# Side-chain changes in a minibinder for a YceI-like protein

The target is a lipid/polyisoprenoid-binding YceI-like domain-containing protein from Alphaproteobacteria. The site considered here lies mostly on its β-strands, where hydrophobic side chains sit among polar and charged ones, and extends onto neighbouring loops.

Target sequence: MTSSMRSTFLAVAAAGLIQMALPGSVHAQQWQVIKDKSAILWTAKWNTSPVSGGFKDFTSEISFDPEAPEDAVIRVEVDSGSIYLNGQDARSTLVNSNWFFIEEYPKAVFVSEQITHLENGRYEARGSLTIRGHEQPVTLPFKLTIEGDVAQVVGSITLDRNSFSLGQKGDVAKAVAANVNVSVEVTAKRLGD

The starting design was a helical minibinder of 80 residues: GEPLAGLLEEFVNVFVNTDDRAELLAKLLDLSRRAIEAYKKSDDEDARPFFAFIMIFAVATFPDDPEMKRLGAESERLLQ

The two are predicted to dock like this:
Amino acid sequence: MTSSMRSTFLAVAAAGLIQMALPGSVHAQQWQVIKDKSAILWTAKWNTSPVSGGFKDFTSEISFDPEAPEDAVIRVEVDSGSIYLNGQDARSTLVNSNWFFIEEYPKAVFVSEQITHLENGRYEARGSLTIRGHEQPVTLPFKLTIEGDVAQVVGSITLDRNSFSLGQKGDVAKAVAANVNVSVEVTAKRLGD
Amino acid sequence: GEPLAGLLEEFVNVFVNTDDRAELLAKLLDLSRRAIEAYKKSDDEDARPFFAFIMIFAVATFPDDPEMKRLGAESERLLQ
Repeated sequence: MTSSMRSTFLAVAAAGLIQMALPGSVHAQQWQVIKDKSAILWTAKWNTSPVSGGFKDFTSEISFDPEAPEDAVIRVEVDSGSIYLNGQDARSTLVNSNWFFIEEYPKAVFVSEQITHLENGRYEARGSLTIRGHEQPVTLPFKLTIEGDVAQVVGSITLDRNSFSLGQKGDVAKAVAANVNVSVEVTAKRLGD
Repeated sequence: GEPLAGLLEEFVNVFVNTDDRAELLAKLLDLSRRAIEAYKKSDDEDARPFFAFIMIFAVATFPDDPEMKRLGAESERLLQ
């Protein structure tokens, strides 16, 4: 074999690899979230006492094939004004300009960049989370179970609210700890029938 | 009694990290019983979403298990 033939084979292999590495034009299976079987819940600390709540409204675009998780596209938009607190009537504080500032930033948005299968139905979703106009890289570990056309996802992440400029002044900000735990449960149905 | 936010955190950890189906069932039954007892003793209506979160997913994970069905039926009565 001459060096010319070796060069030709390498060029073909390189072109094939480049073509296989081009993202964004392959769509995995589409999924629709079943809202009444899904929840986004949070827990924080007020001084030393737990404070908890959730978000009532969110929408999603989910393109995901468990056989090709690297091709997944996941976008979740949370209506930040749908926030509620268990046991406290402090929603008006959380939506004001020191906190979510929903007048200017009505949505919190997660956009996936890479989904990796780890093992035994465990995945990591790496992406960007934008809250109050601040975009931060996040990694959300989750467990996925699929039976037929129904997927169930459970995951959690700890977020530093200061990274999103949530609650930087005032007495409430002084009392609330920086770390917030966010738990997600999602039930989704496969589309395409 | 046990705070339901803490039970939710435990539920998520168990659900994500338990691979064996028989072990997962045993753990979810324990969590479901504890969540029901915590909710019954709670005079806090704000515990409701955390209780519902645990029970909806526990039942959905083992919908044919007789004891989980019984606990699911009890949770539905408590939520209504």

It met the target mainly through helix 1, which carried Leu8, Val12, Phe15 and Val16, and helix 3, which carried Asp46, Phe50, Phe53 and Phe57. Each variant made one change to the best design so far, the incumbent, and was ranked against it. All structures and binding effects were computed rather than measured, and they may be mistaken.

## The faces of helices 3 and 1

With Pro49Ile, the prediction was that the starting design would remain the better binder. Pro49, in binder helix 3, had only grazed the target's Leu41 and Tyr84. The isoleucine variant could not be placed reliably on the target, so there were no new contacts from which to read a cause.

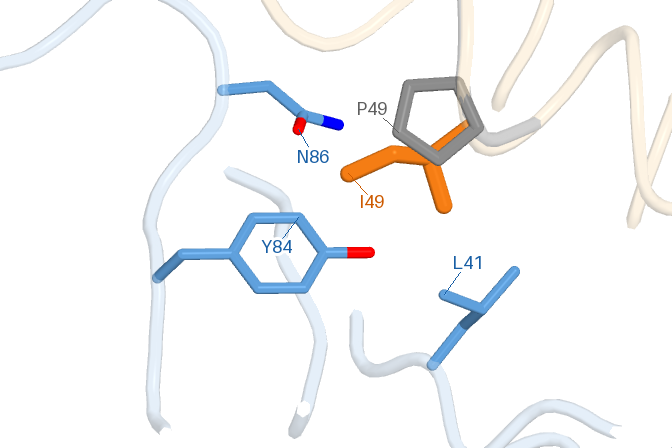
Pro49Ile laid onto the earlier design's pose, with the old side chain in gray, the new one in orange, and target residues Leu41, Tyr84 and Asn86 in blue. Dashes in these pictures mark polar contacts in a single prediction; the description keeps to bonds found in a majority of the models.

Phe57Val, further along helix 3, was expected to raise affinity greatly. Valine lay against the same target residues as phenylalanine had, Gln152, Val154 and Glu185, while the binder's Phe53 gained a contact with target Ser183. The ring may have been too bulky for this spot, with a compact hydrophobic side chain letting the helix settle better against the strands. This variant became the incumbent.

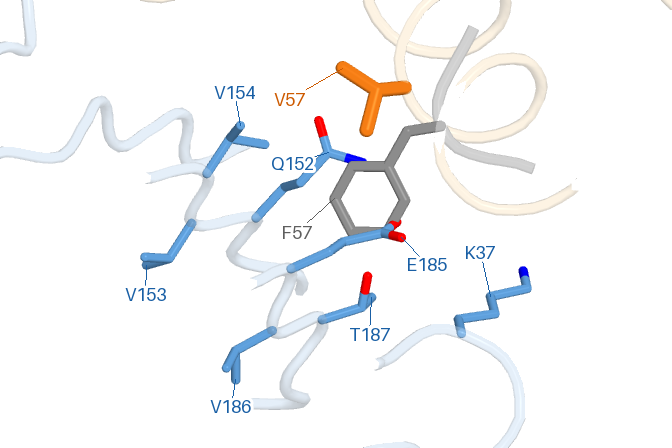
Phe57Val among target residues including Gln152, Val154 and Glu185.

Phe15Leu: a far worse predicted binder. In helix 1, Phe15 had rested against target Lys143 and Val154 and formed a backbone hydrogen bond to Lys143. With leucine, no dependable binding arrangement emerged. Leucine has the same backbone groups, so the likelier loss was the broad, flat ring, which can cover both a valine and the hydrocarbon stem of a lysine. Phe15 stayed.

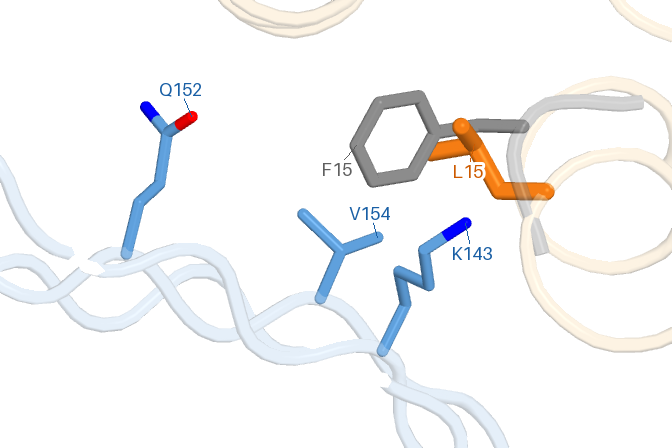
Phe15Leu beside target Lys143, Gln152 and Val154.

## The start of helix 3, and helix 4

The Asp46Val variant was predicted to bind more tightly than the incumbent. Near the start of helix 3, Asp46 had touched target Asn86 and hydrogen-bonded to its backbone. Valine gave up that bond but nestled against Ser52 and Leu85 as well as Asn86. Broader packing, without the cost of pulling water off a carboxylate, probably outweighed the lost bond. Val46 was carried forward alongside Val57.

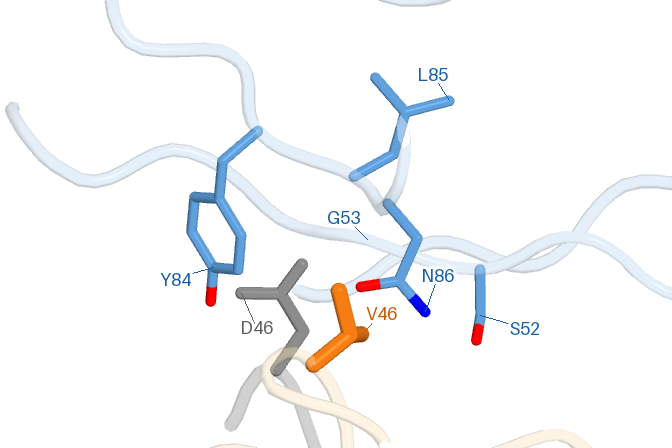
Asp46Val with target Ser52, Gly53, Tyr84, Leu85 and Asn86.

With Arg77Lys in place, the incumbent was roughly matched in predicted binding. Neither side chain made lasting contact with the target from this position in helix 4, and both carry a positive charge. The binder's Val16 picked up a contact with target Arg122, to no evident benefit, and the change was not kept.

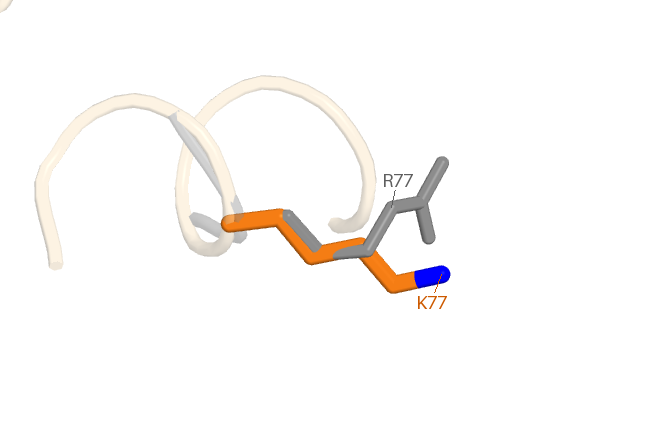
Arg77Lys on the binder, with no target residue near enough to be drawn.

## Across the target's strands

Phe53Trp in helix 3 was expected to lower affinity. Phe53 had sat in the middle of the site, against target Leu41, Val154, Ser183, Val184 and Glu185. Tryptophan kept Leu41 and Glu185 but exchanged the others for Lys37, Ser38 and Ala39. This suggests that the larger ring could not use the same seat and shifted away from the target's valines. The incumbent kept its phenylalanine.

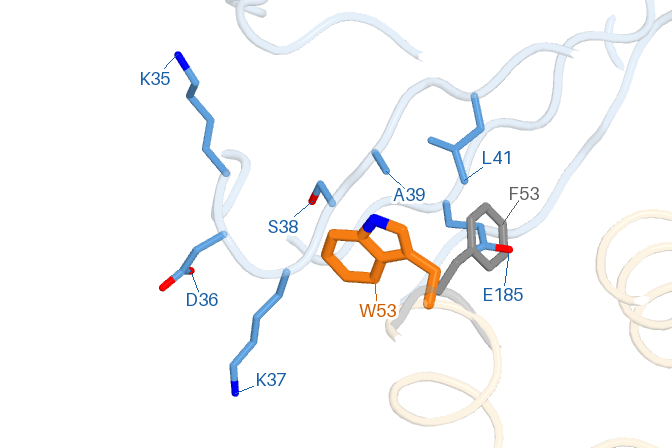
Phe53Trp with target residues including Lys37, Ser38, Ala39, Leu41 and Glu185.

Glu9Lys: a large drop in predicted binding, and the incumbent stood. Glu9, in helix 1, had only brushed target Thr43 and Asn181, and lysine lay against Asn181. Elsewhere, binder Val12 gained a contact with target Ser156, and binder Asp19 came close to the similarly charged target Glu119. Reversing the charge may have upset the wider electrostatics, but these small shifts do not explain so large a loss.

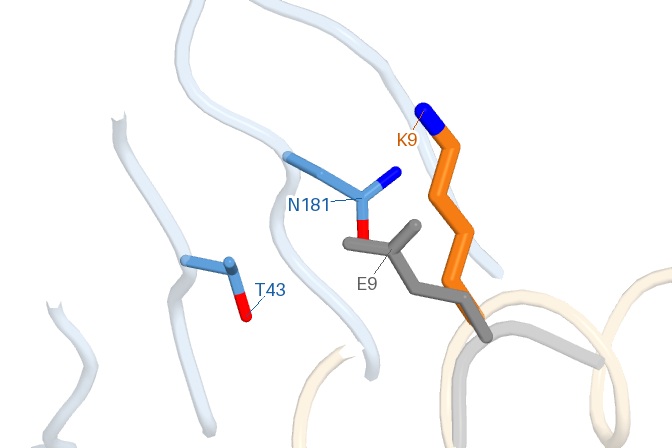
Glu9Lys next to target Thr43 and Asn181.

The Pro49Ile variant, now built on the design carrying Val46 and Val57, was predicted to bind less tightly than the incumbent. This time it could be placed, and isoleucine met target Leu41 and Tyr84 just as proline did. Binder Asp44 even gained a contact with target Asn86, and binder Val46 with target Gly53. The contacts offered no clear reason for the decline, though a side chain branched so near the backbone may fit awkwardly here. Proline remained.

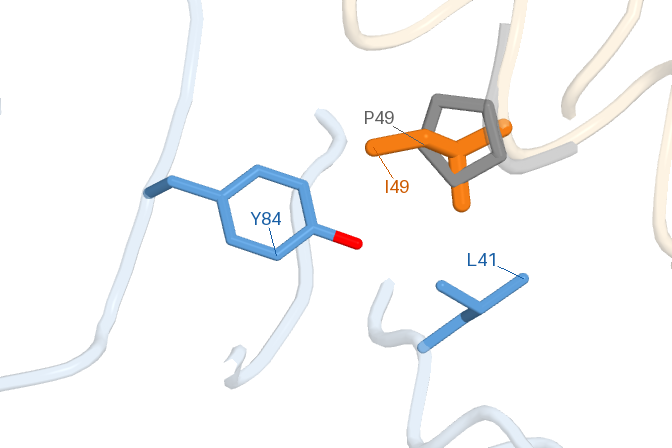
Pro49Ile beside target Leu41 and Tyr84.

With Ala5Leu, the incumbent was again computed to be the better binder, and it was retained. Ala5, early in helix 1, had lightly touched target Thr43 and Ser52. Leucine leaned more fully on Ser52 but no longer met Thr43. A large hydrocarbon side chain may have had little room, and little to gain, beside these small polar residues.

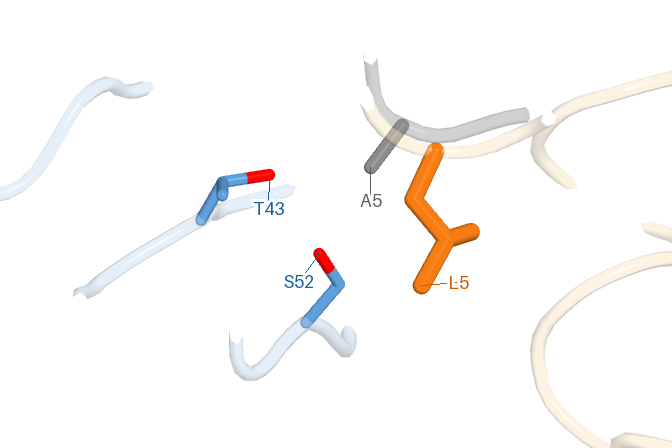
Ala5Leu near target Thr43 and Ser52.

## The polar rim

Ile56Arg in helix 3 was expected to raise affinity. Isoleucine had lain against target Lys37, and arginine preserved that contact while adding a salt bridge to target Glu185. Binder Val16 also gained a contact with target Arg122. Arginine plausibly suited the position because its long stem could do the packing while its charged tip reached the carboxylate. Arg56 joined Val46 and Val57 in the new incumbent.

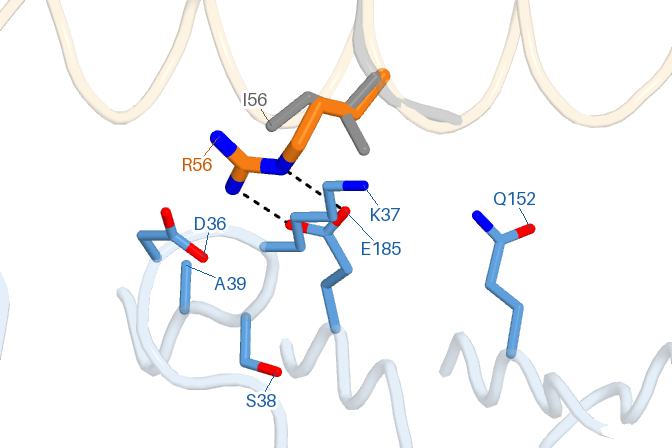
Ile56Arg with target residues including Asp36, Lys37, Gln152 and Glu185.

Asp19Thr: no real change in predicted binding. In the loop after helix 1, Asp19 had touched and hydrogen-bonded to target Asn120 and formed a salt bridge with Arg122, but it also sat near the negative Glu119. Threonine merely skimmed Asn120, and binder Val16 lost both its packing and its backbone hydrogen bond with Arg122. Relief from repulsion may have offset the lost attractions, or these interactions may have been worth little. Asp19 was retained.

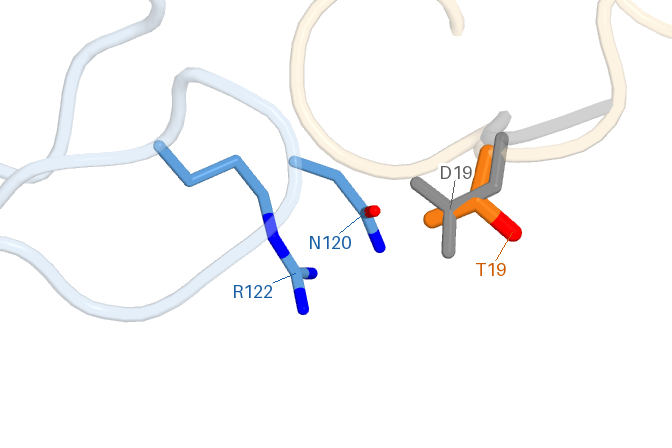
Asp19Thr beside target Asn120 and Arg122.

The Ala60Asn variant was predicted to bind about as well as the incumbent. Ala60, in helix 3, had scarcely reached target Gln152, whereas asparagine formed a hydrogen bond with it. Both amides can also bond to water, so pairing them probably brought little net gain. The change was not carried forward.

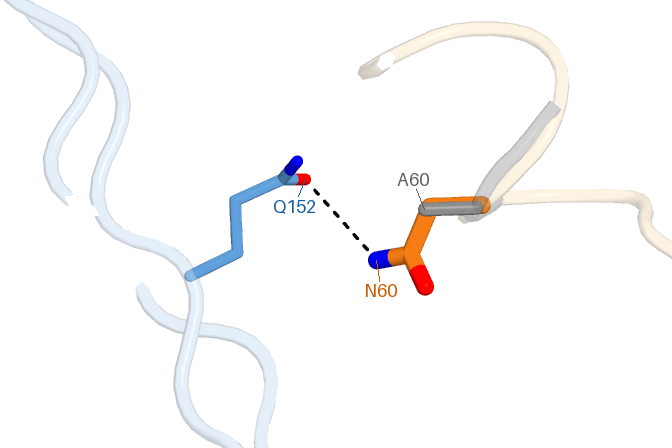
Ala60Asn next to target Gln152.

## Around the edges of the helices

With Pro49Lys, the incumbent was matched in modelled binding and kept its place. Lysine stayed against target Tyr84 but lost proline's contact with Leu41, while binder Val46 gained one with target Gly53. Proline itself therefore seemed dispensable. A flexible, unbranched side chain may adapt to this part of helix 3 in a way that the stiffer, β-branched isoleucine could not.

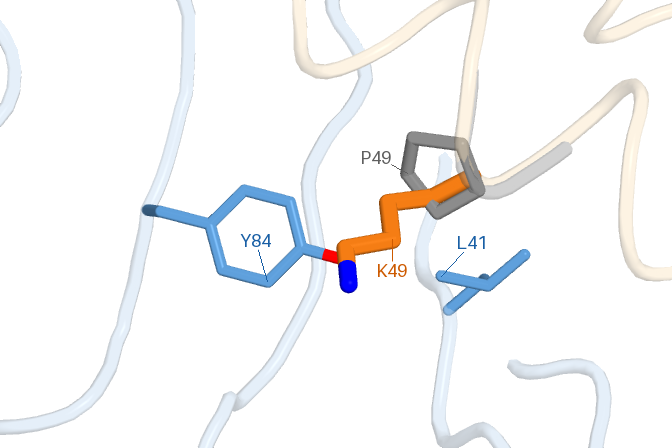
Pro49Lys with target Leu41 and Tyr84.

Leu24Lys in helix 2 was expected to leave affinity essentially intact. Leucine had made only glancing contact with target Lys143. The new lysine put a positive charge near that residue, and binder Phe15 lost its backbone hydrogen bond to it. The change was not adopted, but its lack of a clear cost supported the idea that Phe15 mattered chiefly for its ring.

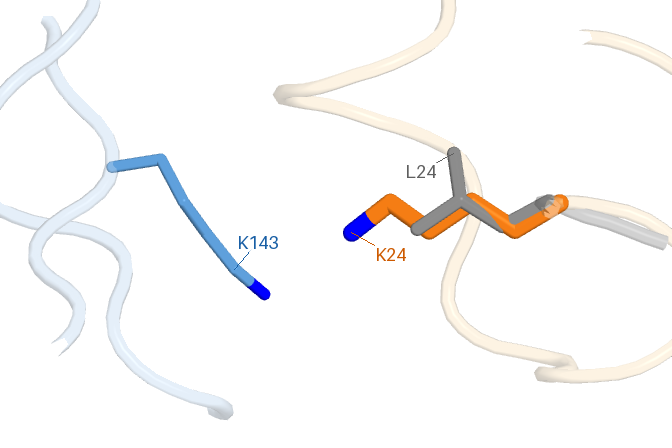
Leu24Lys near target Lys143.

Asn17Glu: predicted binding much as before, so the incumbent stayed. At the end of helix 1, both side chains only just reached target Arg122, and glutamate formed no salt bridge despite its complementary charge. Binder Thr18 gained a backbone hydrogen bond to target Lys143, while binder Val16 stopped packing against Arg122. These shifts were apparently minor or cancelled out.

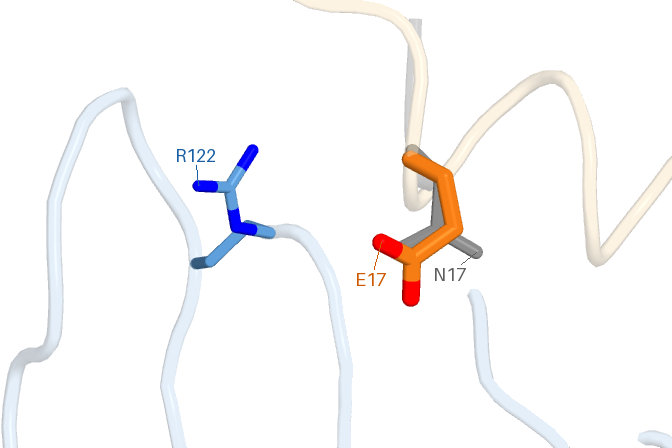
Asn17Glu beside target Arg122.

The Ala60Ser variant was expected to bind about as tightly as the incumbent. Like asparagine, serine turned alanine's faint contact with target Gln152 into a hydrogen bond. The same result from a smaller polar side chain suggested that this bond added little. Alanine was kept.

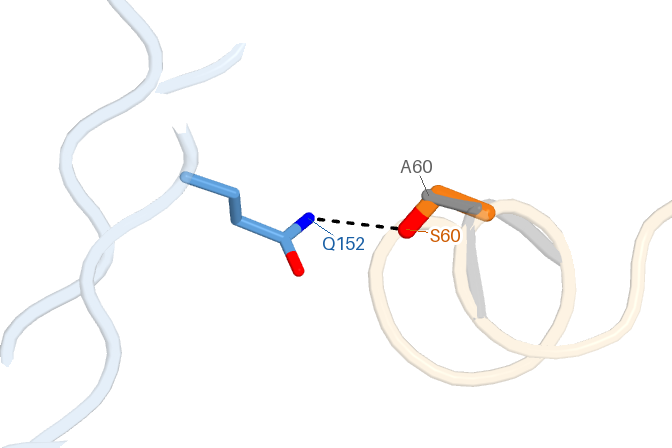
Ala60Ser next to target Gln152.

## The whole interface

The best design overall was Asp46Val/Ile56Arg/Phe57Val, with all three changes in helix 3. It was predicted to bind far better than the starting design, and its interface was modelled with confidence.

Its sequence: GEPLAGLLEEFVNVFVNTDDRAELLAKLLDLSRRAIEAYKKSDDEVARPFFAFIMRVAVATFPDDPEMKRLGAESERLLQ

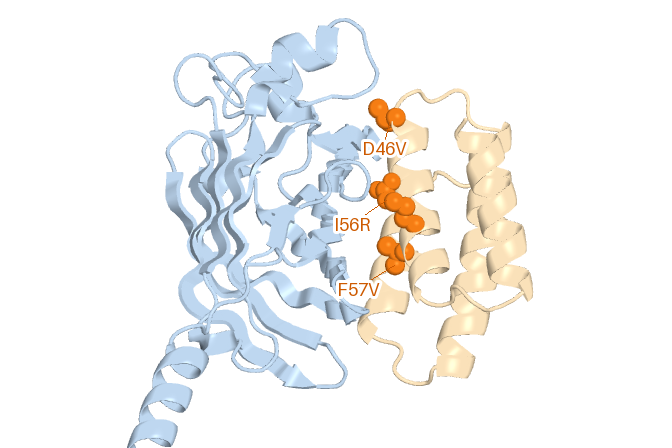
The whole final complex, with the target in pale blue, the binder in pale orange, and the side chains changed by Asp46Val/Ile56Arg/Phe57Val as orange spheres.

The predictions favored a binder that covers the target's Leu41 and Val154 with hydrophobic side chains of well-matched size. That meant phenylalanine at binder position 15, against target Lys143 and Val154, and at position 53, among Leu41, Val154 and Ser183 to Glu185. At position 57 it meant a compact valine. The binder's Leu8, Val12 and Phe50 completed this surface, although they were never varied.

Around that centre, the predictions favored valine over aspartate at position 46, facing the target loop from Tyr84 to Asn86, and arginine at position 56, within reach of target Glu185. They also favored keeping glutamate at position 9 and a small alanine at position 5. Hydrogen bonds from position 60 and the polar contacts of position 19 made little net difference.

The changes to avoid, on these predictions, were above all replacing the ring at position 15 with leucine, reversing the charge at position 9 and returning to phenylalanine at position 57. Tryptophan at 53, leucine at 5 and isoleucine at 49 were also disfavored, so extra hydrophobic bulk was no substitute for a side chain that fitted its place.